# A nanobody against a DUF1801 protein, mutation by mutation

The surface this nanobody covers combines short helical stretches, an adjoining loop and part of a strand, with hydrophobic patches lying among charged side chains. It belongs to a DUF1801 domain-containing protein from Flavobacteriaceae. Every structure and binding outcome here is a prediction, with no experiment behind it.

The target sequence: MDNSKKVETYFQENHLFKEGIATLRNLAHKTEATETFKWHAPVYTINNKNVFWIARFKNHFGLGFFNGVLLSDPKKVLENAQEGKTFAMRHWKFTKNDEIDEEGVLSYMLEALENQKKGIDAKALRK

The starting nanobody: EVQLVESGGGLVQPGGSLRLSCAASGRTIKDYLMGWFRQAPGQEREFVALIRRKGDNADYSDSAKGRFTISRDNAKNTVYLQMNSLKPEDTGVYFCAALDITKSQKVYWGQGTQVTVSS

Residues are numbered sequentially along each chain, without an antibody numbering scheme. Each candidate is built on, and compared with, the best design so far, called the template.

## CDR2 and CDR3 across the target's face

Would D59G/L99F strengthen the nanobody's grip? No, the predicted grip weakens. In the template, D59 in CDR2 forms a salt bridge with the target's R90, and L99 in CDR3 rests against the target's L125. Glycine gives up the charge and phenylalanine adds bulk. Either could be responsible, and the candidate has no reliable bound pose to inspect.

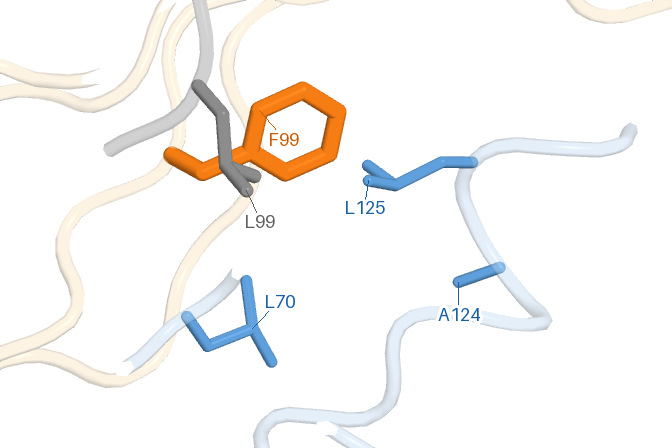
L99F near the target's L70, A124 and L125, with the old side chain gray, the new one orange and target residues blue. Each close-up shows one of several predicted models, with close polar atoms joined by dashes; the text counts only contacts that most of the models share.

Should I prioritize N57G when choosing which binders to make? No, predicted binding falls. N57 in CDR2 hydrogen-bonds to the backbone of the target's S72 and D73 and leans on its K76. Glycine has no side chain to cover that loop, which may be why the complex becomes uncertain.

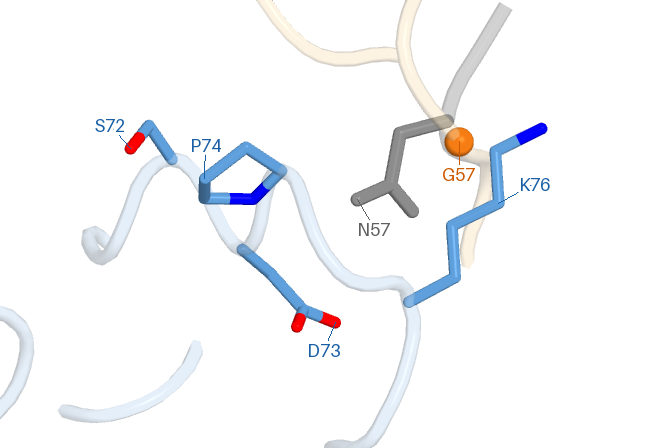
N57G laid onto the template's pose, beside the target's S72, D73, P74 and K76.

What happens to binding with N57D/D59E/T102S? It is predicted to weaken, with no dependable pose. Aspartate at 57 would put a negative charge near the target's D73, and glutamate lengthens the side chain that pairs with the target's R90. T102 in CDR3 only grazes the target's K118, so the CDR2 mutations are likelier suspects, though none is tested alone.

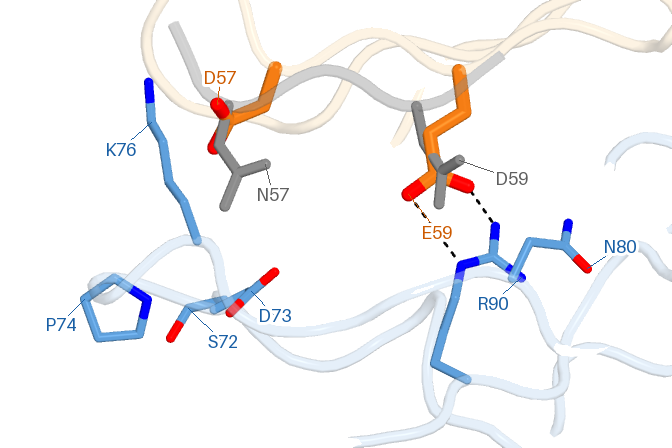
N57D and D59E with the target's S72, D73, P74, K76, N80 and R90.

Would D59Y/L99Y/Q105D tighten the hold? No, the modelled hold is weaker and its geometry unresolved. Tyrosines replace both the acid facing the target's R90 and the leucine against its L125. Aspartate shortens Q105 in CDR3, which hydrogen-bonds to the backbone of the target's K118 and lies against I120. With all these contacts disturbed together, the blame cannot be divided.

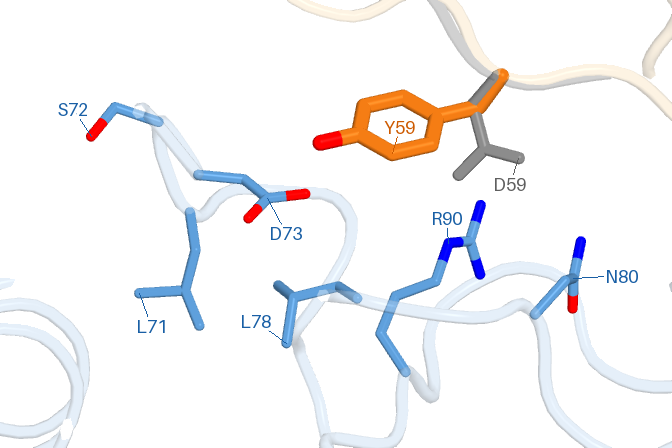
D59Y laid onto the template's pose, among the target's L71, S72, D73, L78, N80 and R90.

## The rim and the patch around V69

Is K54T worth prioritizing? Not particularly; predicted binding is about the same, so the template stays. Neither lysine nor threonine at this CDR2 position keeps a steady contact with the target, which suggests the positive charge contributes little.

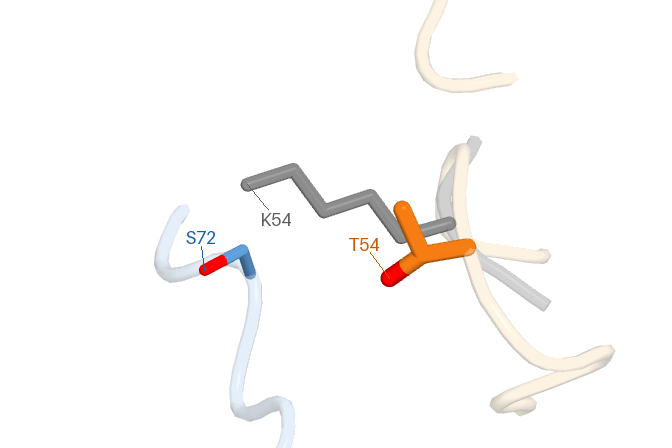
K54T and the target's S72.

What does L50N/I101L do to binding? The prediction gets weaker, and the nanobody no longer settles convincingly. L50 in CDR2 sits against the target's V69, where a polar asparagine would be a poor substitute for a hydrophobic partner. I101 in CDR3 merely brushes the target's I120, but its reshaping could also contribute.

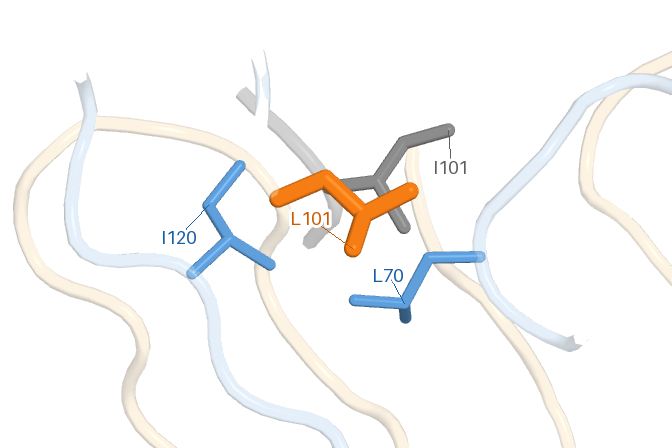
I101L with the target's L70 and I120.

Would T102V strengthen the grip? No, computed binding stays roughly where it was, and the template is kept. Threonine's faint contact with the target's K118 disappears with the similarly sized valine, so the hydroxyl seems dispensable.

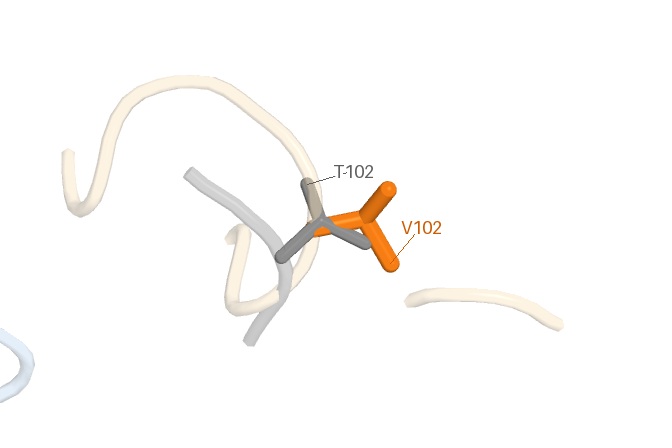
T102V, with no target residue close enough to be drawn.

Should N57S move up the queue? No, expected binding falls and the pose becomes doubtful. Serine can hydrogen-bond, but it is shorter than asparagine and probably covers less of the target's S72, D73 and K76. Being polar is apparently not enough here.

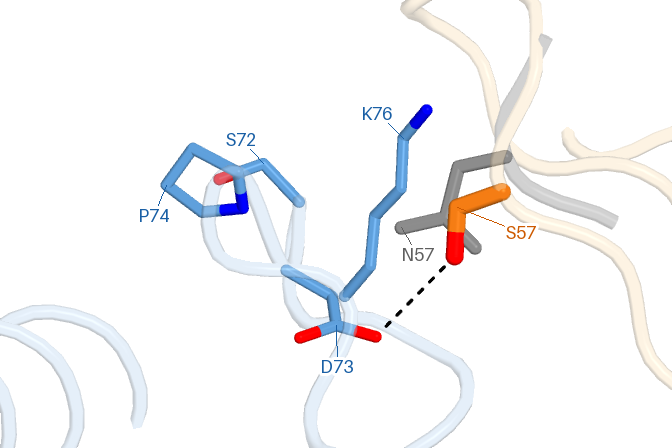
N57S beside the target's S72, D73, P74 and K76.

What happens if we go with L50W/T102E? Predicted binding gets weaker, without a trustworthy pose. Tryptophan may be too large for the spot leucine fills against the target's V69. Glutamate adds a charge where threonine skims the target's K118, and its share of the loss is unknown.

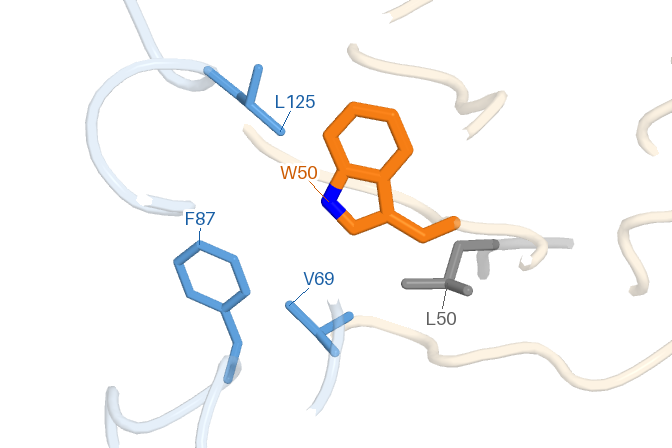
L50W among the target's V69, F87 and L125.

## CDR3 beside I120

Would Q105G give a firmer grip? Yes, predicted binding is far stronger, and this becomes the template. Glutamine's hydrogen bond to the backbone of the target's K118 goes, as does its packing against I120, leaving glycine in light contact with the target's I120 and A124. Those losses cannot explain the gain. Perhaps removing the side chain relieves crowding, or glycine lets CDR3 adopt a more suitable backbone shape.

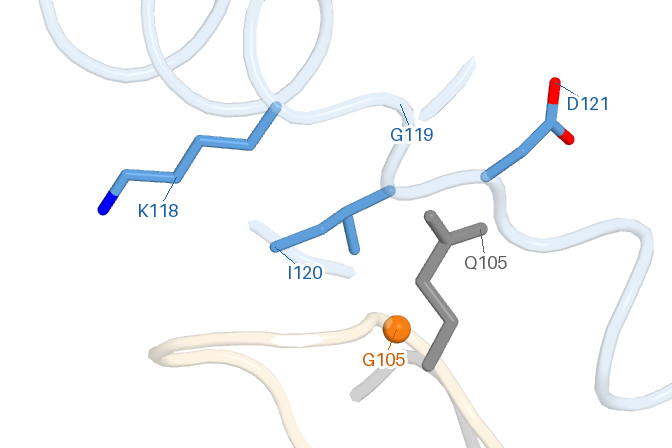
Q105G next to the target's K118, G119, I120 and D121.

## CDR2 along the S72 loop

Should I prioritize R52L/D56E? No, predicted binding falls steeply, and no clear pose emerges. R52 in CDR2 hydrogen-bonds to the backbone of the target's V69 and L71 and rests on S72, despite lying near the target's like-charged R90. Leucine's side chain cannot make those bonds. Glutamate also lengthens D56, the salt-bridge partner of the target's K76, so R52L is a plausible cause but an unproven one.

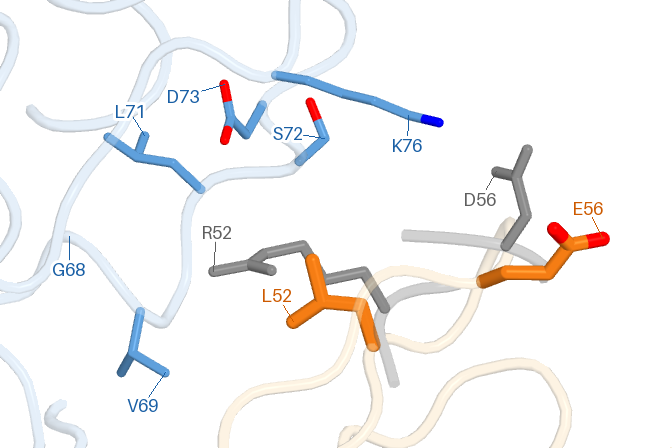
R52L and D56E along the target's G68, V69, L71, S72, D73 and K76.

What becomes of binding with K54G/N57S? It weakens in the prediction. Position 54 has no lasting target contact before or after. At 57, asparagine's hydrogen bonds to the backbone of the target's S72 and D73 give way to a glancing touch from serine. That agrees with N57S alone, although glycine could also loosen CDR2.

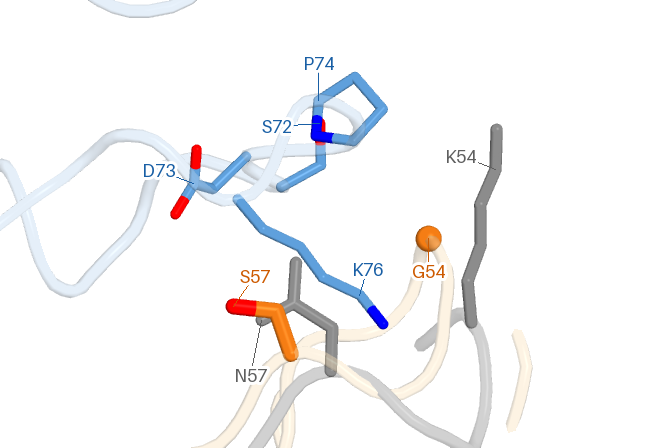
N57S and K54G near the target's S72, D73, P74 and K76.

## Where the CDRs meet the loop and helices

Would G55S/I101F strengthen the hold? Yes, modelled binding strengthens, and both mutations enter the template. G55 in CDR2 has no steady contact, whereas serine hydrogen-bonds to the backbone of the target's S72. In CDR3, isoleucine only just reaches the target's L70, N115 and I120, while phenylalanine's broad ring nestles against them.

The nanobody's R52 also gains a hydrogen bond to the backbone of the target's G68, plus packing against V69 and D73, while N57 loses its bonds to the S72 and D73 backbone. Both mutations add contacts, so neither can claim the gain alone.

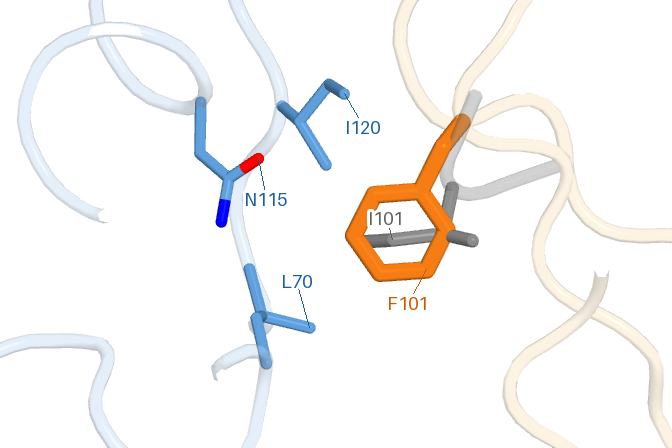
I101F with the target's L70, N115 and I120.

Does M34V/N57V/S104N deserve priority? Yes, predicted binding rises, and all three carry forward. Position 34 in CDR1 makes no steady target contact either way. N57, which now hydrogen-bonds to the target's D73 and lies against K76, becomes a valine that packs against both. S104 in CDR3 trades a hydrogen bond to the backbone of the target's K118 for asparagine's light contact with K118, G119 and I120.

The nanobody's R52 also loses its packing with the target's D73, and framework W109 loses the target's L125. These contacts do not readily explain the gain. They do suggest that position 57 can do without hydrogen bonds if an uncharged side chain covers the loop.

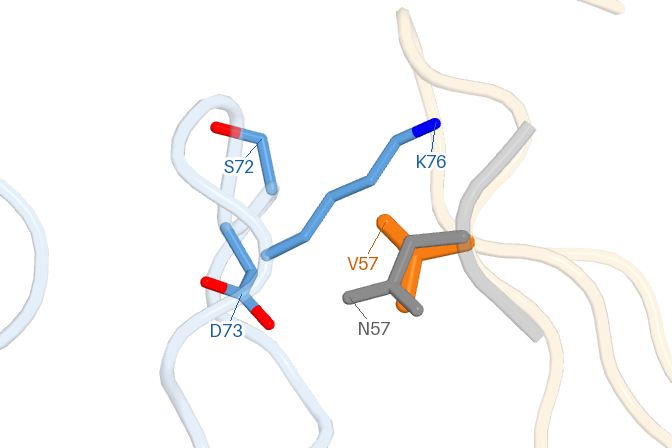
N57V beside the target's S72, D73 and K76.

What happens to binding with G105L? It is predicted to get much weaker. Leucine presses against the target's I120, which glycine only brushes. Elsewhere, the nanobody's R52 regains the target's D73, and framework K65 forms a salt bridge with the target's E83. Despite the added contacts, leucine fares worse than glycine, as glutamine does, which again points to limited room or a need for flexibility at 105.

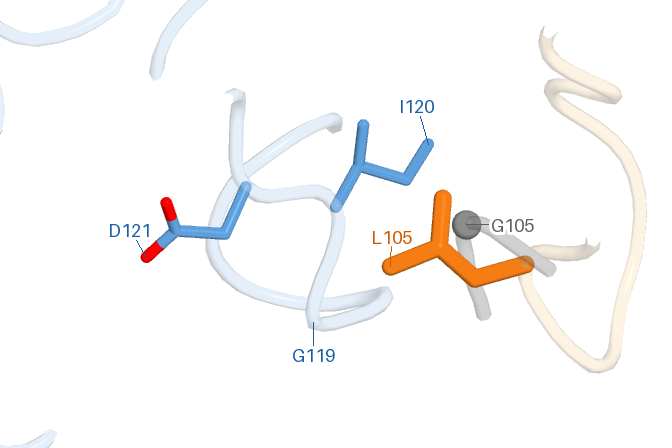
G105L next to the target's G119, I120 and D121.

Would Y32L/T102D strengthen the grip? Yes, the predicted grip strengthens, and both mutations are kept. Position 32 in CDR1 has no steady target contact with either side chain. Aspartate at 102 lightly touches the target's K118, which threonine no longer reaches, and the backbone of the nanobody's F101 gains a hydrogen bond to that lysine. Charge attraction may help, but no salt bridge appears, and Y32L could be acting indirectly.

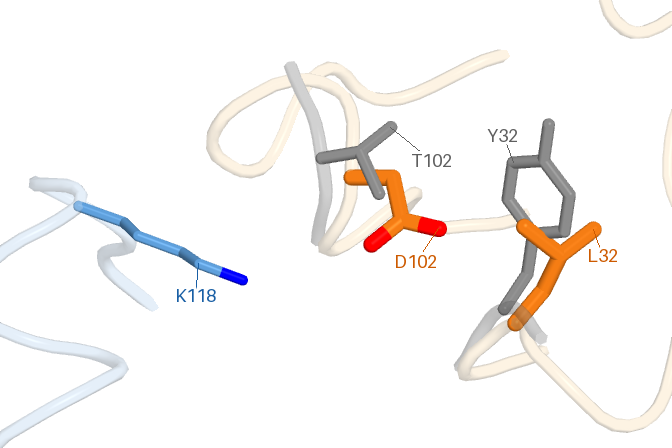
T102D and Y32L, with the target's K118.

## The whole interface

The best design carries Y32L/M34V/G55S/N57V/I101F/T102D/S104N/Q105G. It has a confidently modelled interface and is predicted to bind far better than the starting nanobody.

Its sequence: EVQLVESGGGLVQPGGSLRLSCAASGRTIKDLLVGWFRQAPGQEREFVALIRRKSDVADYSDSAKGRFTISRDNAKNTVYLQMNSLKPEDTGVYFCAALDFDKNGKVYWGQGTQVTVSS

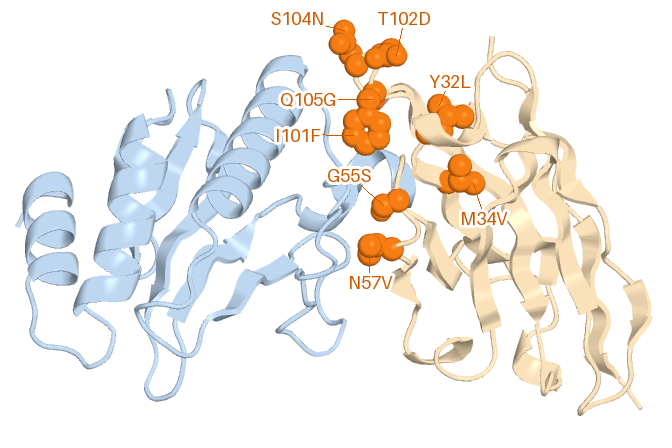
The final complex, with the target pale blue, the nanobody pale orange and side chains that differ from the start as orange spheres.

Across the target's hydrophobic surface, the predictions favor well-fitted nonpolar side chains. The nanobody's L33 and F101 cover the target's L70, with F101 extending to N115 and I120. L50 meets the target's V69 and joins F47 against F87, while F37, L99 and V107 gather around the target's L125.

Along the target's G68 to S72 stretch, they favor side chains that hydrogen-bond to backbone, supplied by R52 and S55. Beside these, an uncharged residue of moderate size, V57, covers the target's D73 and K76. Complementary charges pair the nanobody's D59 with the target's R90, and its R53 with E111.

The clearest preference is for glycine at nanobody position 105, where glutamine and leucine are both much less favorable. The predictions also discourage glycine or serine at 57. Replacing R52 or D59, putting aromatics at 99, and making L50 polar or bulky all look risky, though that evidence comes only from combined mutations. Positions 54 and 102 each tolerate a single substitution and look like safer places to vary.